Side-chain substitutions in a minibinder directed at an L,D-transpeptidase

The target was an alphaproteobacterial L,D-transpeptidase, from a family known for cross-linking peptidoglycan. The binder was an 83-residue helical miniprotein. All structures and binding outcomes described here were computed, and none was measured.

Target sequence: MNRIFTIIASAAFGAGLLATSAFAGQVAPSQQDGPFQGVTIVPASASPTQDAAPEVQGFKRGKLVAFAAEAKPGDIIINTRENRLYYVLGDGQAVMYRVATAKKGFEWRGSHQVSSKVKWPDWRPPAEMRKRRPELPAYMAGGPNNPLGARAIYLGSSIYRIHGTNEPSSIGKAASSGCIRMLNEDVSELYRHVKLGARVTVM

Starting binder sequence: QEEEEEEEEAEEAARQQMLKDSLNPKSYTEQQAQYYRSRNPSDPGYNPKKDRKQAEFYEKLIELLQEDIDELQQELQQQQQQQ

The predicted pose of the binder on its target:
């Protein structure tokens, strides 16, 4: 048992319901190649502050849950056994999202920091994939058919990402080759709250 | 490094390009949503449950794209007012 994080549900049951009423948003859970040309220039440091919607501090998509792990507000904890992502609020609470995690053989664990955030990221299919699907371009602009979906949150200087999807049916499964996938609506909500330098731990 | 020196001068041009790029994906996405909403039982591969899910996927993306477009437009208006 090398897992340190413990989820205590005792507070989320009652207080979570009242706190989610402050959310106001009850959440409630393709395949088309499009010729897409787009350059997304949204460095995270240039994101304007505009959590300006009413209930803007609330979370409309994620579910408020009890979360008693030793983590700071703003930390992200990803539990690959549960296929869940937790955005830590503090005071024994977090916002939970369903995610797709790495399939067997591609798992990773550890902590990284958010290094950048991009809306509508571009995608460069790996050479191996283009060999199997020669119709894929070497570059795909951000858009509805891009497998990275609406947002990407990059972890460190390299390969790990939390991102959207063009395959929503994969959410909740261990289906990726290493990255963490979210519904586009969920990652767009998370994106608005995540800060550069936030710690992300995968367990 | 030239990007840092030009960011102040080219900031408006970059925002205009981002707005243009967002509008093109929105138009495509709208066409896809309409396509999957308007399919006929006589079409090859017609599947009303799958087609509805595809349409819903694109319709949710349209909402996200519109939110991003609205945000960029507000930023541009605020910059023009602050000159």

The target's site combined loop residues (Trp120, Pro144, Asn145, Asn166), helical residues (Pro168, Asn184, Glu185) and basic strand residues (Lys119, Arg151). The binder met it mainly through its second helix, from Phe57 to Glu71, with Tyr28 contributing from the first. Each round modified the working design, the best obtained up to that point.

1. The Gln54Met/Glu75Gln variant showed reduced predicted binding. Neither position on the binder's second helix held a steady contact with the target before or after. The pose shifted, but the contacts did not explain the loss.

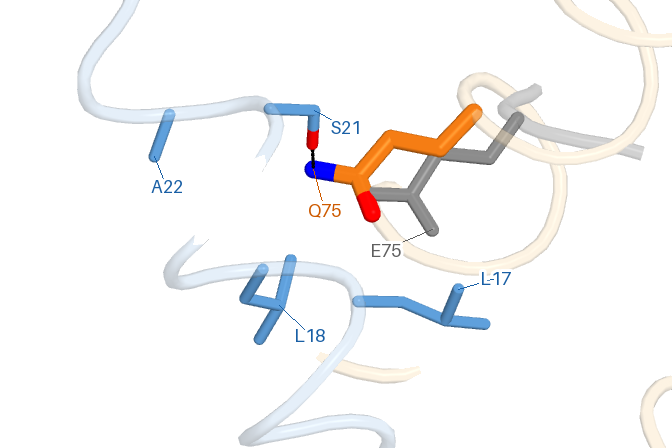
Glu75Gln near target Leu17, Leu18, Ser21 and Ala22, with the old binder laid onto the new pose; in the close-ups, old side chains are gray, new ones orange and target residues blue. Here and below, any dashes link polar atoms that lie close in one sampled model; the text counts only contacts that most of the models share.

2. The binder was altered by Phe57Met/Tyr58Gly, and its predicted grip was greatly loosened. Phe57 had rested against target Asn166 and Pro168, and Tyr58 against Pro144, whereas the variant could not be placed reliably. Aromatic rings pack well on proline, so losing both was a plausible cause, although glycine may also have destabilized the helix.

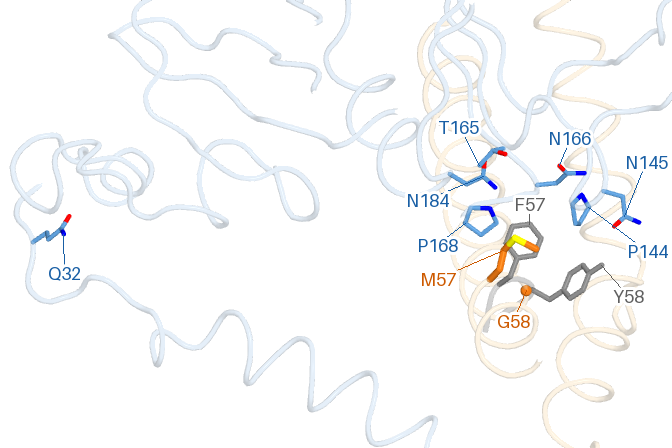
Phe57Met/Tyr58Gly, with target residues including Pro144, Asn166 and Pro168.

3. Phe57Arg/Leu61Phe severely weakened the predicted interaction, leaving no dependable pose. Arginine replaced the binder's ring on target Pro168 with a flexible, charged chain, while phenylalanine added bulk where Leu61 had fitted among target Trp120, Pro144 and Asn184. Either could have disrupted packing.

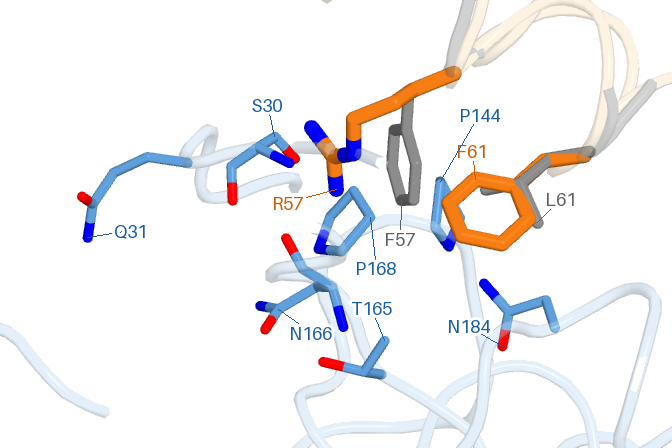
Phe57Arg/Leu61Phe laid onto the earlier pose, with target residues including Pro144, Asn166, Pro168 and Asn184.

4. Relative to the working design, Pro25Met/Lys60Gly made a better predicted binder. Pro25, in the first helix, had lacked a steady contact, but Met25 lay against target Trp120, Gly143 and Pro144. Gly60 only grazed target Glu185, giving up the packing and salt bridge of Lys60, and in the shifted pose binder Leu64 reached target Ser188. The new nonpolar contact may have outweighed the lost charge pair, though the substitutions were not tested separately. Both were carried forward.

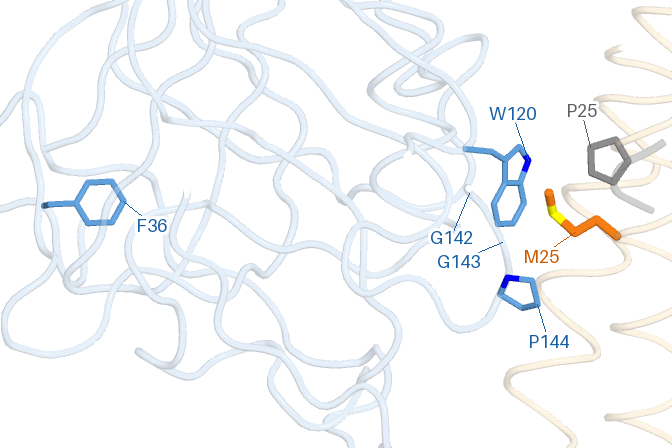
Pro25Met, with target Phe36, Trp120, Gly142, Gly143 and Pro144.

5. Met18Ala/Asn24Lys left predicted binding essentially as it was. Both first-helix positions lacked steady target contacts in either form, which was consistent with their tolerance despite a shift in pose. The pair was not retained.

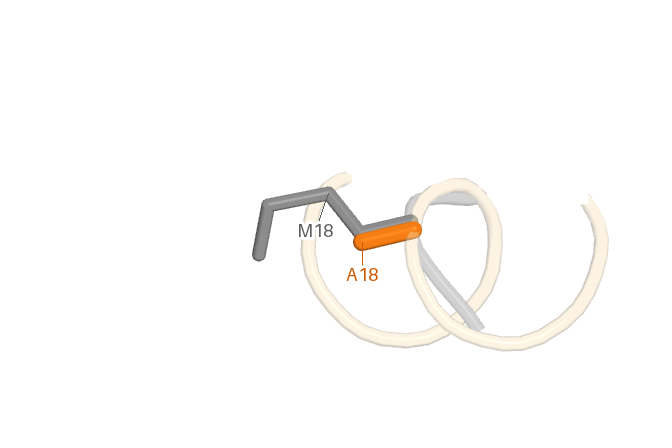
Met18Ala, with the old binder laid onto the new pose and no target residue close enough to be drawn.

6. The Thr29Asp/Glu71Lys variant showed sharply reduced predicted binding, and its placement was uncertain. Binder Thr29 had only brushed target Pro144, but Glu71 had formed a salt bridge with target Lys119. Reversing that charge probably turned attraction into repulsion, although a carboxylate near Pro144 could also have been costly.

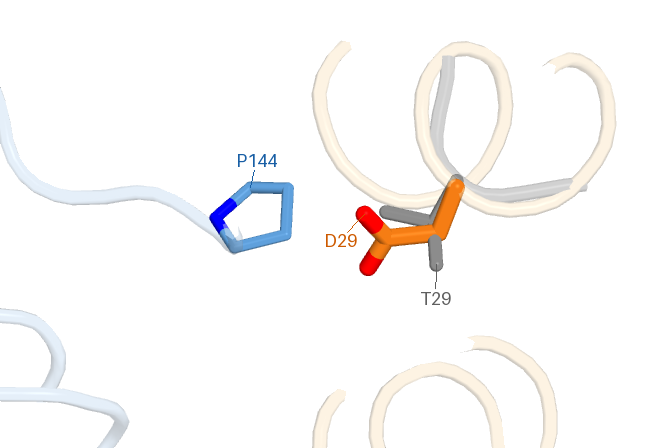
Thr29Asp laid onto the earlier pose, beside target Pro144.

7. With Leu23Ile/Thr29Ser, predicted binding held steady. Binder position 23 stayed out of contact, and Ser29 skimmed target Pro144 as threonine had. In the shifted pose, binder Leu64 gained target Ala150, while Tyr28 and Tyr58 lost their hydrogen bonds to target Asn145 and Tyr58 left Pro144. These changes may have offset one another, and the working design was kept.

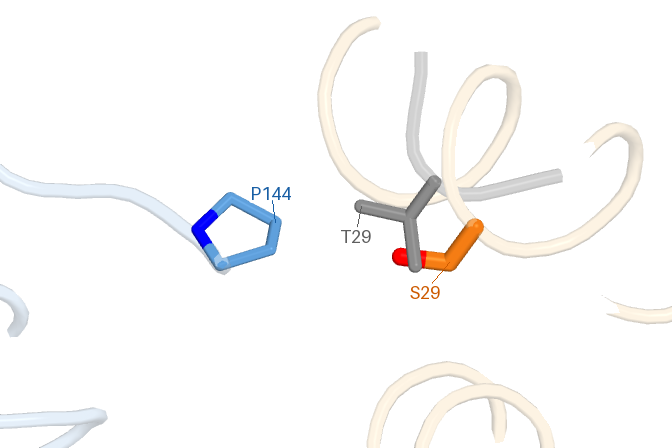
Thr29Ser beside target Pro144.

8. The binder was altered by Phe57Gln/Leu61Arg, and its modelled grip was much loosened, with no credible pose remaining. The ring against target Asn166 and Pro168 was again removed, and a charged group replaced the leucine lying on target Pro144 and Asn184. Burying arginine there would probably be costly, but its effect could not be separated from the loss of Phe57.

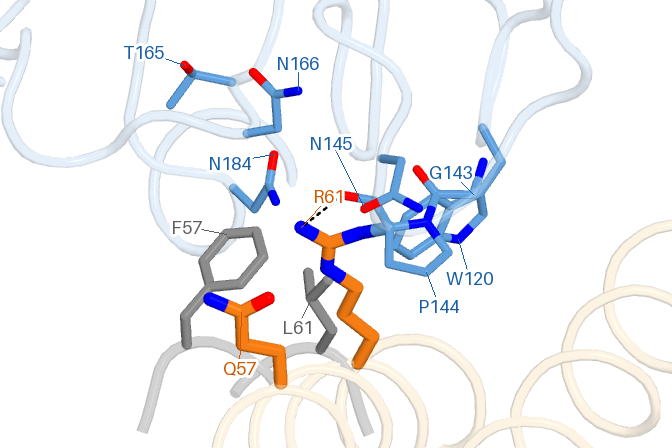
Phe57Gln/Leu61Arg, with target residues including Trp120, Pro144, Asn166 and Asn184.

9. Tyr28Met/Leu64Tyr greatly weakened the predicted interaction, and the binder's position became unreliable. Methionine could not reproduce the hydrogen bond from Tyr28 to target Asn145 or its ring packing on Pro144. Tyrosine may also have been too large for the space that Leu64 had occupied against target Asn184 and Ser188.

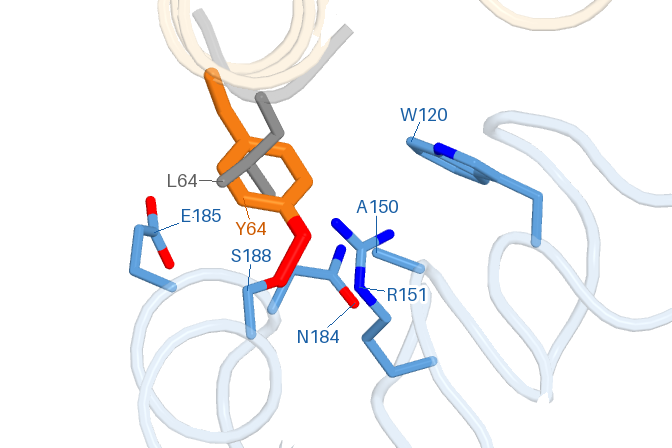
Leu64Tyr, with target residues including Ala150, Asn184, Glu185 and Ser188.

10. Compared with the working design, Gln16Lys/Phe57Ser made a far poorer predicted binder. Binder position 16 had no steady contact in either form. In a shifted pose, Ser57 lost target Asn166 and scarcely reached Pro168, suggesting that a small polar side chain could not cover the surface the ring had occupied.

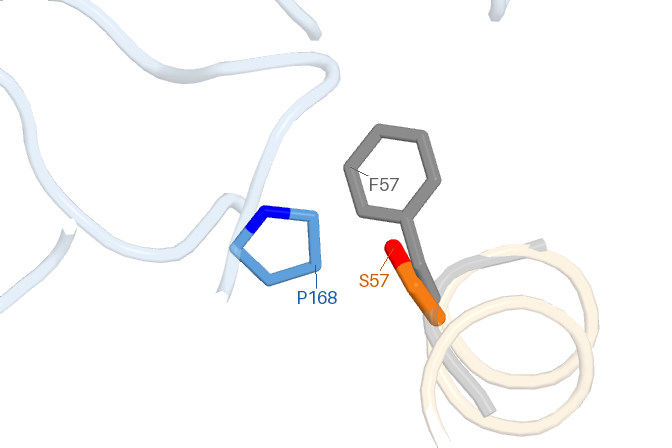
Phe57Ser beside target Pro168, with the old binder laid onto the new pose.

11. The effect of Tyr36Met/Phe57Val was to weaken predicted binding. Binder position 36 stayed clear of the target, while Val57 kept contact with target Pro168 but lost Asn166 as the pose moved. The penalty was milder than in the serine variant, suggesting that a nonpolar side chain preserved part of the ring's role.

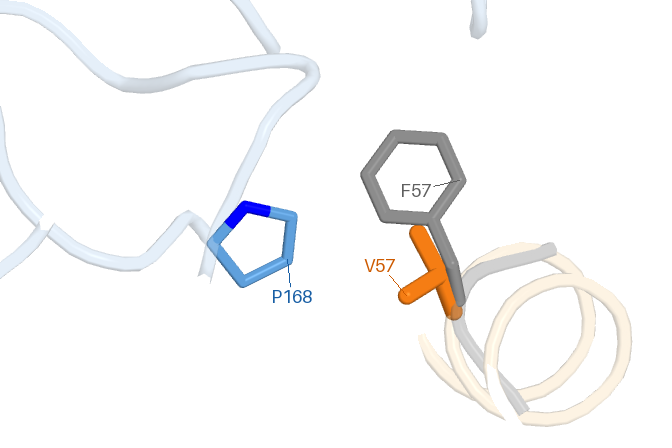
Phe57Val beside target Pro168, with the old binder laid onto the new pose.

12. The Glu7Gln/Leu64Ile variant showed improved predicted binding. Binder position 7 made no steady contact before or after. With a shift in pose, Ile64 retained leucine's contacts with target Asn184 and Ser188 and added Ala150 and Glu185. Since the two side chains are isomers, a better match of shape was the likely explanation, though a contribution from Gln7 was not excluded. Both substitutions entered the working design.

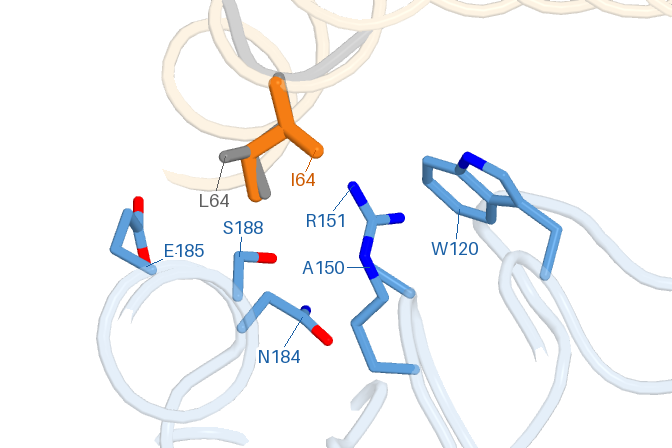
Leu64Ile, with target residues including Ala150, Asn184, Glu185 and Ser188.

13. The binder was altered by Met25Glu/Ile64Met, and its predicted grip was drastically loosened, leaving no trustworthy pose. Glutamate brought a charge to the position facing the largely nonpolar target patch of Trp120, Gly143 and Pro144. Unbranched methionine may also have fitted less well than isoleucine between target Ala150 and Ser188.

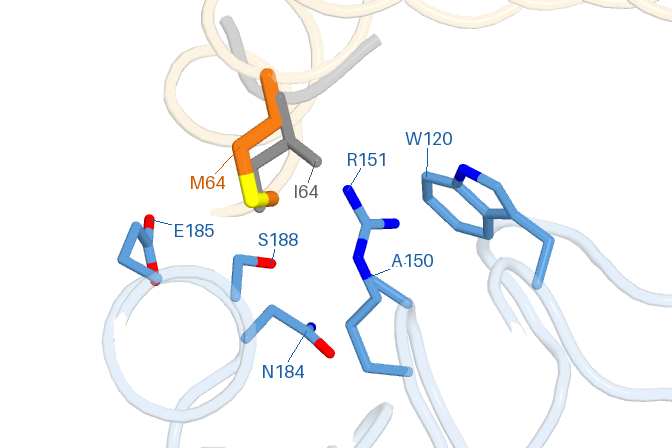
Ile64Met laid onto the earlier pose, with target residues including Ala150, Asn184, Glu185 and Ser188.

14. Glu9Gln/Lys50Arg left the predicted interaction about the same. The pose moved, but neither binder position, one in each helix, engaged the target steadily before or after these conservative changes. They were not adopted.

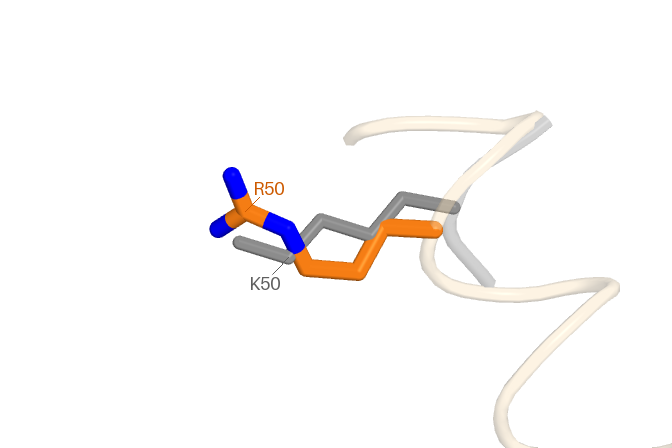
Lys50Arg, with the old binder laid onto the new pose and no target residue near enough to be drawn.

15. Relative to the working design, Gly60Ala/Ile64Lys made a much poorer predicted binder, whose pose was unresolved. Alanine added only a methyl group where Gly60 had grazed target Glu185. Lysine removed the branched side chain nestled against target Ala150, Asn184, Glu185 and Ser188 and brought positive charge near Arg151, making it the likelier, though unproven, cause.

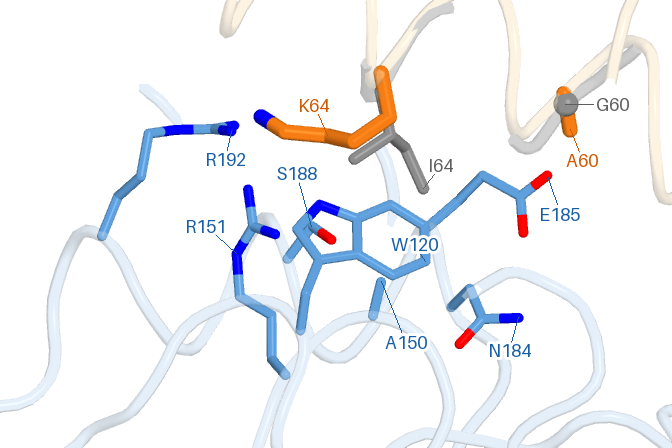
Gly60Ala/Ile64Lys laid onto the earlier pose, with target residues including Ala150, Arg151, Glu185 and Ser188.

16. Gln17Arg/Leu61Gln left predicted binding much as it was. Binder position 17 remained out of contact. Gln61 preserved leucine's packing against target Trp120, Pro144 and Asn184 and added a hydrogen bond to Asn184, while binder Ile64 gained Trp120. The cost of burying an amide may have cancelled these gains, and the pair was not carried forward.

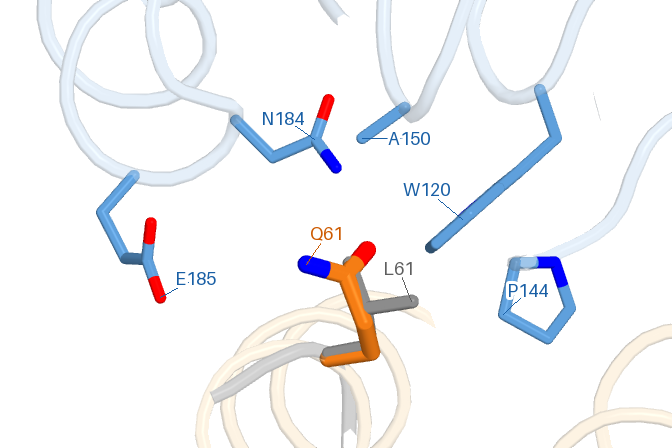
Leu61Gln, with the old binder laid onto the new pose and target residues including Trp120, Pro144 and Asn184.

The best design overall was that of round 12, carrying Glu7Gln/Pro25Met/Lys60Gly/Leu64Ile. It was predicted to bind far better than the starting design, through a confidently modelled interface.

Final binder sequence: QEEEEEQEEAEEAARQQMLKDSLNMKSYTEQQAQYYRSRNPSDPGYNPKKDRKQAEFYEGLIEILQEDIDELQQELQQQQQQQ

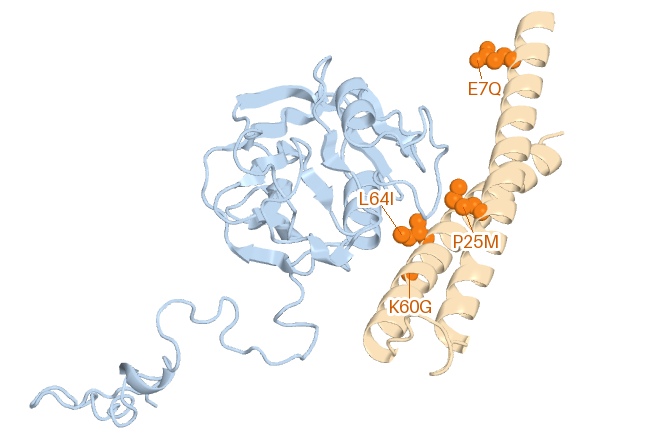
The final complex, with the target pale blue, the binder pale orange and side chains that differ from the start shown as orange spheres.

The predictions favored a binder that covered the target's Trp120 and Pro144 with uncharged side chains: methionine at 25, leucine at 65, and leucine or the similarly sized glutamine at 61. Tyrosines at 28 and 58 combined packing on target Pro144 with hydrogen bonds to Asn145. Phenylalanine was preferred at 57, against target Asn166 and Pro168, and every variant lacking it fared worse. Compact, branched isoleucine best suited position 64, among target Ala150, Asn184, Glu185 and Ser188.

Acidic binder residues completed the modelled interface. Glu67 paired with target Arg192, Asp68 with Lys119 and Arg151 while hydrogen-bonding to Trp120, and Glu71 with Lys119. The salt bridge from position 60 to target Glu185 appeared dispensable. With the caveat that substitutions were always tested in pairs, the predictions argued against losing the interface aromatics, adding rings at 61 or 64, placing charge at 25, 61 or 64, and making position 71 positive.